# A helical minibinder against a Bacteroidota plasmid stabilization protein

The binder covered a helical face of the target, a plasmid stabilization protein from Bacteroidota, where aromatic and aliphatic side chains lay among charged ones, close to a strand near the N-terminus. Structures and outcomes alike were computed, with effects on binding predicted from modelled interfaces rather than measured.

Target sequence: MAYKVVIEPDAQTDIDKAFEYYLSITDNAKVITNLYDDIEQAYNALKLNPFYQVRSKQYKALPLKHFPFLLFFEVLEKQRVVKILALFNTSQNPEKYP

Starting binder, 86 residues: MSEEEIEKKAQKFKEEIEKILEKKSSLSEKEIRKLIKELLKEYLFFLQIMGSQEANEEEEALAKKYLKNIVEAQEELIKVLKEKKQ

The two are predicted to dock like this:
């Protein structure tokens, strides 16, 4: 009953930028490891149960556990696919949410 | 990608990581940062492959082991980067 999870190109770019940011501001490897863990946990959660609170008109959102990011996604129920669309910094203006 | 193909890629990548770590102290800060970015791309690539294919439990476990190896290599490279800054 698991969903297939696909990371769209814009979301890949958002994730790259998040890692680059933390690599630029810390030498603590555990911070980077925790970011990997948060992304993997979010990815696995969406495989099992993609039904989370809606944060925009068309998209659902899942907060990362340790970092101020919101993972936006949509569910293609007939195909049992979850598309991860964006990773958004929650410290930003909510009007910029996708 | 089949389980056999995933295992071959994981083993080849593990060997490449071991070679990088053997010489990690001789790498410049710029080279280390480039390798960290390359490892992130590989991590996201395999995470996406695992999620976009109908993977069985064995394939998911192998992919998870591979992703863990990438994270461990990045941790080592970040530690070297910190040492060069001291």
């Amino acid at each position: 009953m698991a969903y297939k999870v696909v990371i769209e190109p814009d979301a890949q770019t958002d994730i790259d930028k998040a890692f680059e940011y933390y690599l630029s501001i810390t030498d603590n490897a555990k911070v980077i490891t925790n970011l990997y863990d948060d992304i993997e946990q979010a990815y696995n959660a969406l495989k099992l149960n993609p039904f989370y609170q809606v944060r925009s008109k068309q998209y659902k959102a899942l907060p990362l556990k340790h970092f101020p990011f919101l993972l936006f996604f949509e569910v293609l129920e007939k195909q049992r696919v979850v598309k991860i669309l964006a990773l958004f910094n929650t410290s930003q203006n909510p009007e910029k949410y996708p | 990608m089949s389980e056999e193909e995933i295992e071959k890629k994981a083993q080849k990548f593990k060997e490449e990581i071991e070679k990088i770590l053997e010489k990690k102290s001789s790498l410049s800060e710029k080279e280390i940062r480039k390798l960290i970015k390359e490892l992130l791309k590989e991590y996201l690539f395999f995470l996406q492959i695992m999620g976009s294919q109908e993977a069985n439990e064995e394939e998911e476990a192998l992919a998870k082991k591979y992703l863990k190896n990438i994270v461990e290599a990045q941790e080592e490279l970040i530690k070297v980067l910190k040492e060069k800054k001291q």

The binder's second helix initially lay against target Ile15, Phe19, Glu20, Leu23, Tyr36 and Tyr43. Its third helix ran from target Lys47 past Tyr36 to Ile32, Ala29 and Asp27. Each variant was made from, and compared with, the best design so far, called the template. Mutations always refer to the binder.

## The rim and the aromatic face

K64A ranked about level with the template. Binder Lys64, in the third helix, had only grazed target Glu40, and alanine made no lasting contact. Binder Leu47 and Met50 gained contacts while Leu44 lost target Ile15, with no net benefit.

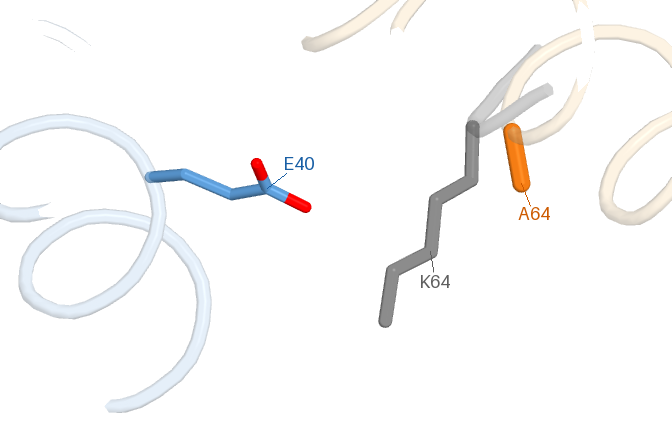
K64A beside target Glu40, with the old side chain gray, the new one orange and the target's residues blue. Dashes in these pictures mark polar contacts in a single prediction; some don't hold up in repeat predictions, and the text doesn't count them.

E54D also left predicted binding essentially unchanged. Neither acid at this loop position held on to the target, so shortening it probably mattered little.

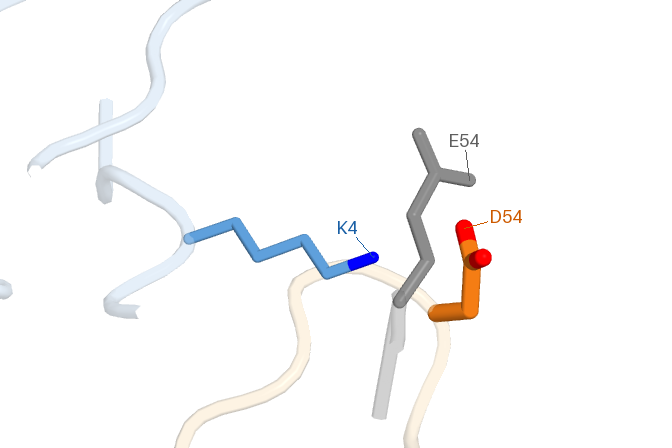
E54D, shown with target Lys4.

For K37A+S52Q+I78Y, the ranking stayed about the same. Ala37 gave up lysine's contact with target Glu20, and Gln52 reached target Val6. Tyr78 traded target Ile32 for Thr26 and Asp27, hydrogen bonding to the Thr26 backbone, while binder Gln74 lost its hydrogen bond to target Tyr36. Gains and losses may have cancelled.

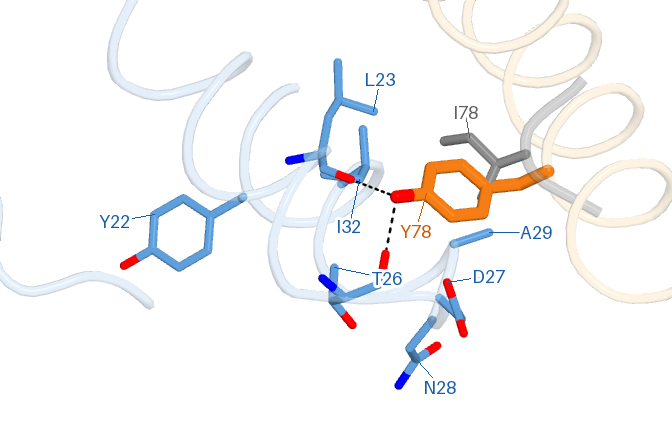
I78Y among target Leu23, Thr26, Asp27, Ala29 and Ile32.

L40M was predicted to bind about as well as the template. In the second helix, flexible methionine kept leucine's contacts with target Phe19 and Tyr36 and added Asp16, but the extra reach brought no evident advantage. The starting design remained the template.

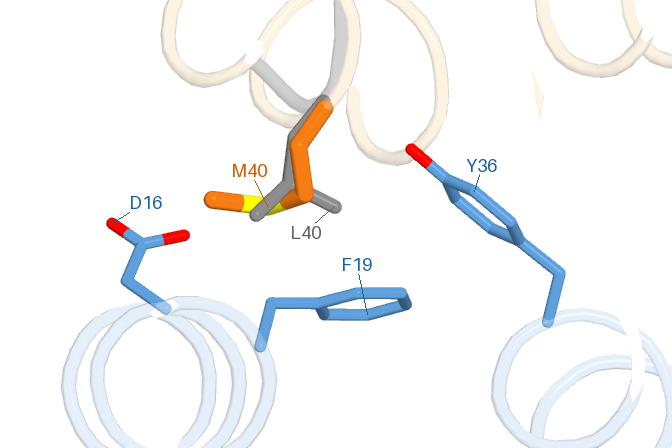
L40M against target Asp16, Phe19 and Tyr36.

## Around target Tyr43 and its neighbours

Q48I+E60M+E75D was far less likely to bind, by the model. Binder Gln48 had brushed the target's strand, Glu60 had formed a salt bridge with target Lys47, and Glu75 had rested on target Ala29. The variant could not be placed reliably. Losing the salt bridge or the polar group by the strand might have hurt, but the effects were inseparable.

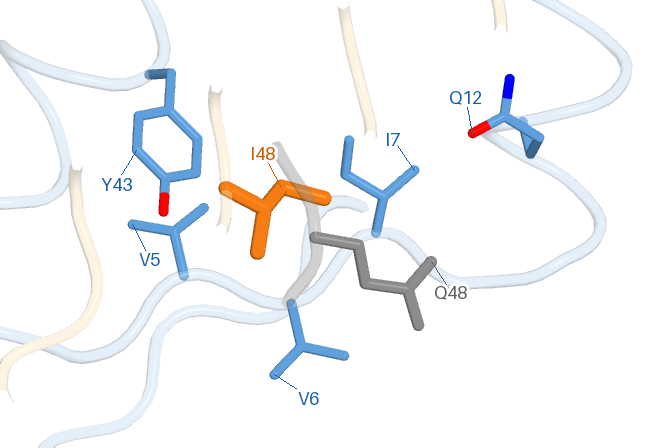
Q48I near target Val5, Val6, Ile7, Gln12 and Tyr43.

L47E ranked far lower. Binder Leu47 had lain against target Tyr43 and hydrogen bonded to it through the backbone. No dependable binding arrangement emerged for glutamate, plausibly because it put a charge where a hydrocarbon had covered an aromatic ring, close to target Glu40.

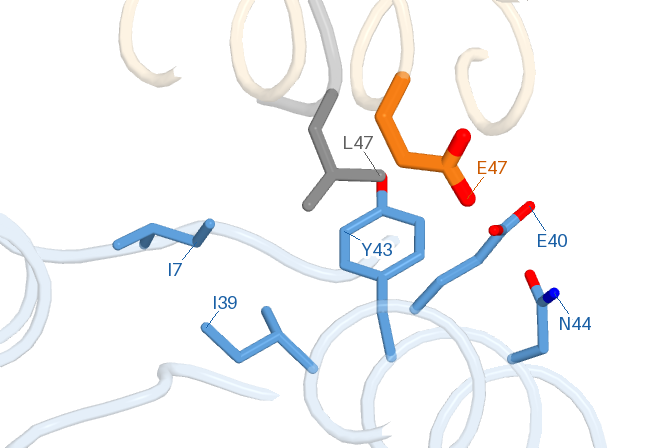
L47E among target Ile7, Ile39, Glu40 and Tyr43.

I36V+G51H+E75M was predicted to bind worse, and its placement was uncertain. Binder Ile36 had touched target Leu23, and the backbone of Gly51 had hydrogen bonded to target Tyr43. Histidine might have crowded that close approach, though the shorter Val36 or the loss of charge at position 75 could also have contributed.

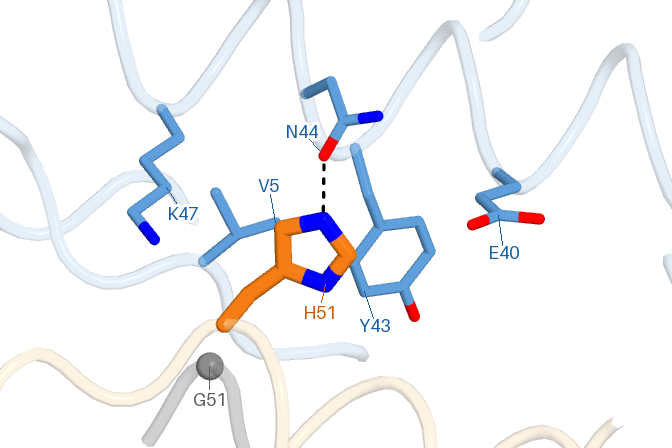
G51H beside target Val5, Tyr43 and Lys47.

K64N made little difference to the ranking. Like lysine, asparagine only skimmed target Glu40, and binder Ile36 slipped off target Leu23 at no apparent cost. As with alanine, the charge at position 64 seemed dispensable.

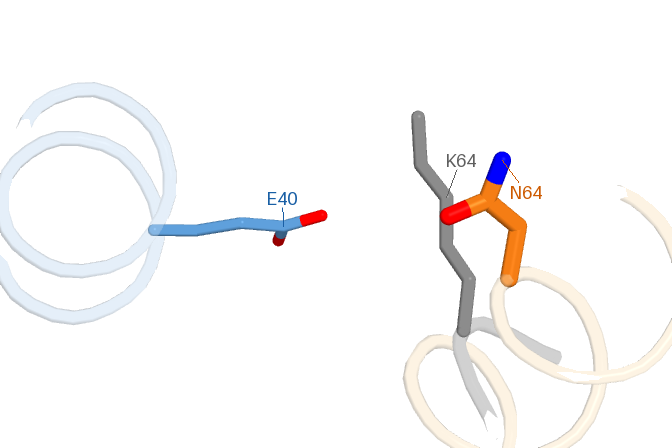
K64N next to target Glu40.

The model judged L47V+Q53S less likely to bind and gave it no trustworthy position on the target. Binder Gln53, in the loop, had made no stable contact, so suspicion fell on Val47, which might have been too short to cover target Tyr43. The pairing left this unproven.

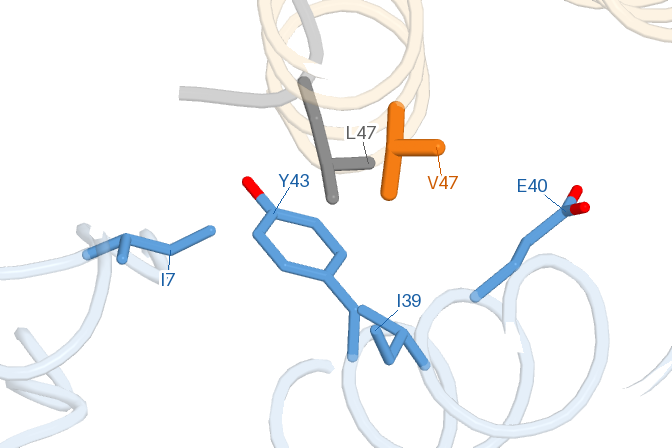
L47V with target Ile7, Ile39, Glu40 and Tyr43.

## Target Phe19, the strand and the Asp27 loop

L40I+E75H+K82L ranked lower. It altered the binder residues that had touched target Phe19 and Tyr36, Ala29, and Asp27, respectively. Removing the positive charge beside Asp27 was one possible cause, but the modelled complex was too uncertain to tell. The template was still the starting design.

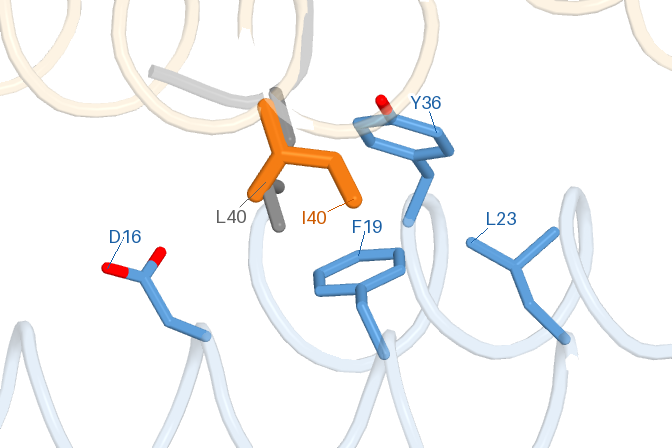
L40I among target Asp16, Phe19, Leu23 and Tyr36.

L40V+Q48N was predicted to bind better and became the template. Val40 kept target Phe19 but let go of Tyr36, and binder Glu75 picked up target Thr33. Where Gln48 had only skirted the strand, Asn48 settled against target Val6 and Ile7 and hydrogen bonded to the Ile7 backbone. The shorter amide appeared well placed for that strand edge, although the gain belonged to the pair.

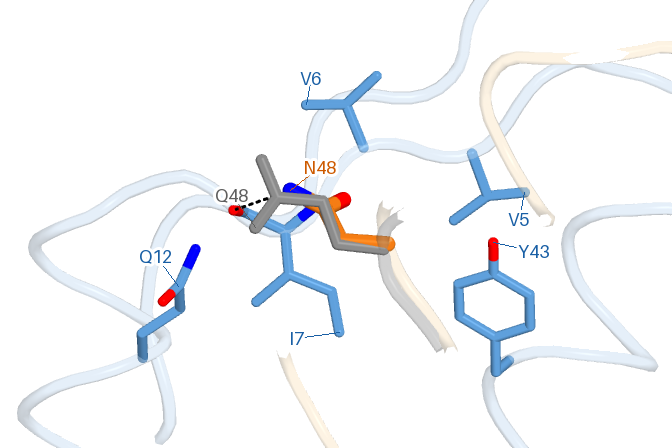
Q48N beside target Val5, Val6 and Ile7.

N48I ranked far below the new template. Isoleucine still touched target Ile7 but could not hydrogen bond through its side chain, and it lost Val6. A backbone hydrogen bond between binder Gly51 and target Val5 also disappeared, as did the contacts of binder Val71 and Glu75 with target Thr33. This suggested that Asn48 helped seat the whole binder, and it fitted the earlier result for the variant containing Ile48.

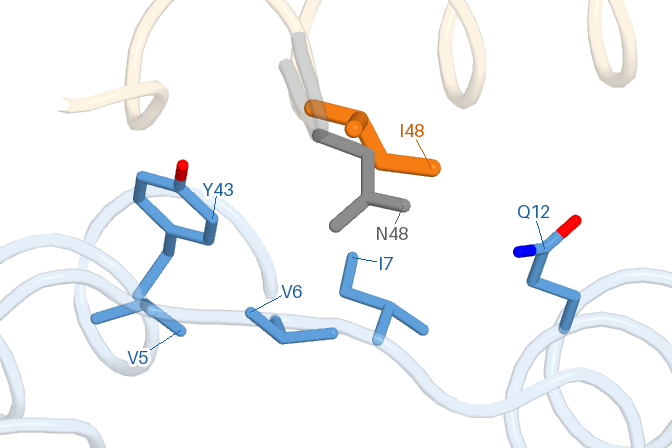
N48I against target Val5, Val6 and Ile7.

K82M was predicted to bind more weakly. Near the end of the third helix, methionine still touched target Asp27 but offered no complementary charge, a likely reason for the decline. Binder Val71 and Glu75 again lost target Thr33.

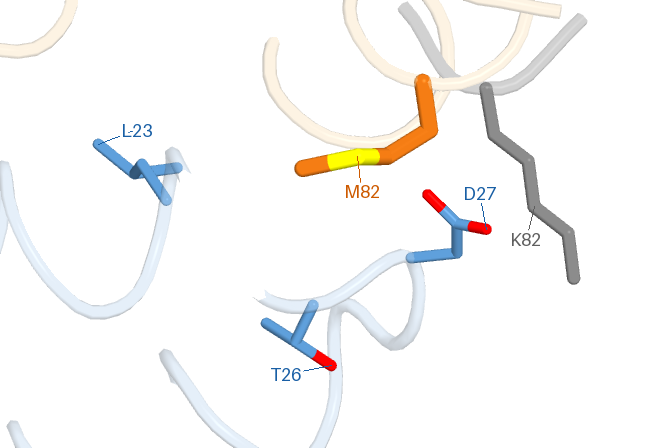
K82M near target Leu23, Thr26 and Asp27.

## The third helix and the face around target Tyr36

N69D ranked far higher and was carried forward. Neither asparagine nor aspartate at this third-helix position made a steady contact with the target, so the contacts did not explain the gain. An effect on the binder's own fold or overall charge was conceivable.

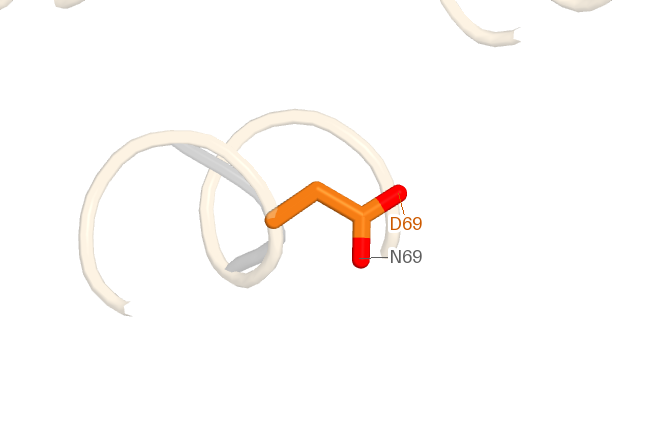
N69D, with no target residue close enough to be drawn.

E16R+V71L was predicted to bind far worse. Position 16, in the binder's first helix, stayed clear of the target. Val71 had fitted against target Thr33 and Tyr36, whereas Leu71 kept only Tyr36. Binder Gln53 reached target Lys4, but Gly51 lost its backbone bond to target Val5. The larger leucine may have shifted the binder, though the charge reversal could not be excluded.

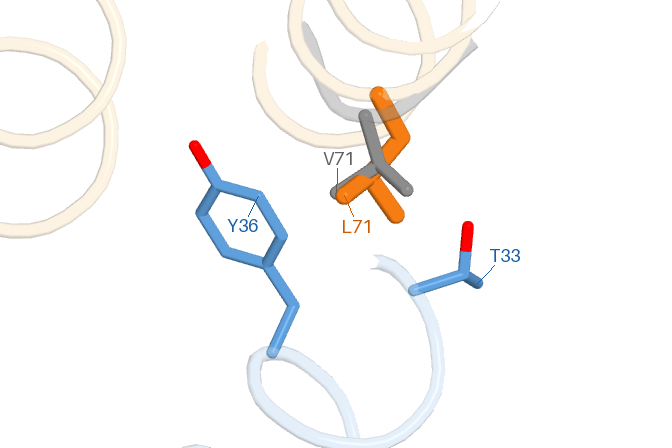
V71L beside target Thr33 and Tyr36.

Y43F+S52A+E75K was more likely to bind, by the model, and became the template. Binder Phe43 preserved the ring contact with target Tyr36 while giving up tyrosine's hydrogen bond to target Glu40. Ala52 brushed target Lys4 and Val5 as serine had, and Lys75 stayed on target Thr33. Lysine might have suited this largely acidic face, but the contacts showed no clear source for the gain.

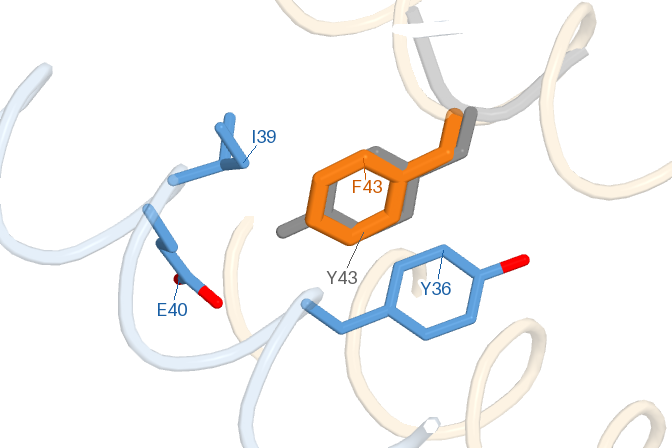
Y43F with target Tyr36, Ile39 and Glu40.

With I78V+K79E+K82E, the ranking fell far below the template's. The shorter Val78 kept target Ala29 and Ile32 but lost Leu23. Glu79 just reached target Ala29, and Glu82 lay against Ala29 and Asp27. Thinner hydrophobic packing and repulsion from Asp27 were both plausible causes, the latter consistent with K82M.

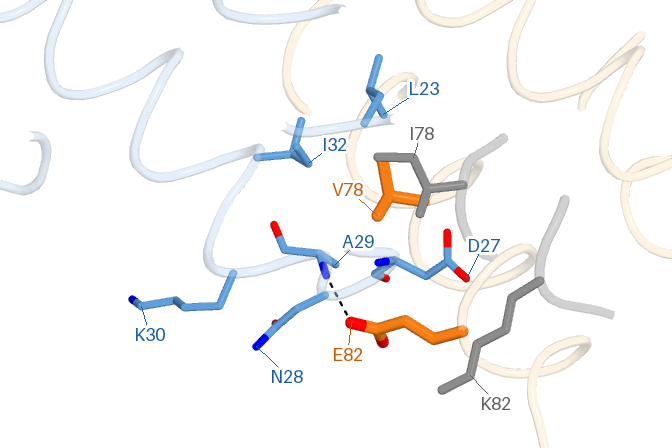
I78V and K82E near target Leu23, Asp27, Ala29 and Ile32.

Q74S was predicted to bind more weakly and was not kept. Serine retained both the packing and the hydrogen bond with target Tyr36. Binder Arg33 gained a hydrogen bond to the target Leu23 backbone and Val40 reached Tyr36, but Lys41 lost its salt bridge to target Asp16. The smaller side chain may have let the helices shift, though these mixed changes gave no firm explanation.

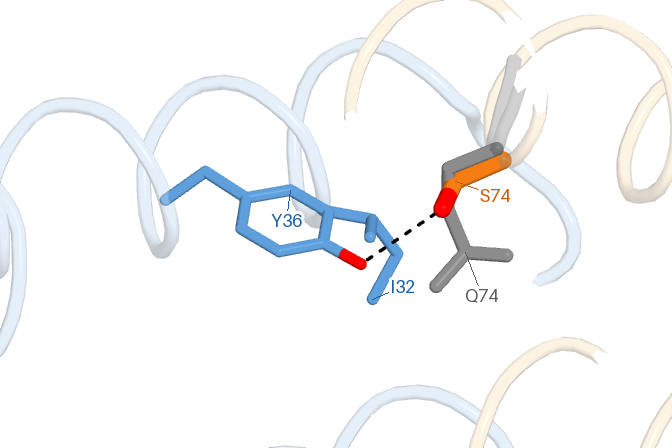
Q74S beside target Ile32 and Tyr36.

## The resulting interface

The best design carried L40V+Y43F+Q48N+S52A+N69D+E75K. It ranked far higher than the starting binder, and its interface was predicted with confidence.

Final binder: MSEEEIEKKAQKFKEEIEKILEKKSSLSEKEIRKLIKELVKEFLFFLNIMGAQEANEEEEALAKKYLKDIVEAQKELIKVLKEKKQ

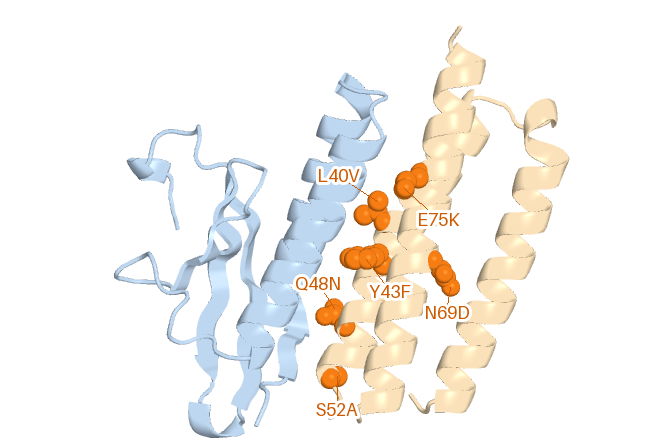
The whole final complex, with the target pale blue, the binder pale orange and the side chains that differ from the start as orange spheres.

The predictions favored a hydrophobic stripe on the binder: Val40 on target Phe19, Phe43 and Val71 on Tyr36, Leu47 on Ile7 and Tyr43, and Ile78 on Leu23, Ala29 and Ile32. Most of these preferences came from combined mutations and remained tentative. Single mutations more directly supported Asn48 bonding to the target's strand, Gln74 against Tyr36, Lys82 beside Asp27, and the unexplained Asp69. Binder Gly51 lay close against the strand, while Lys41, Glu60 and Lys85 formed salt bridges with target Asp16, Lys47 and Asp27, respectively. Binder positions 54 and 64 tolerated the changes tried.

The model disfavored an acid at binder position 47, isoleucine at 48, serine at 74 and loss of the positive charge at 82. Less certainly, it argued against more bulk at 51 or 71 and shorter side chains at 47 or 78.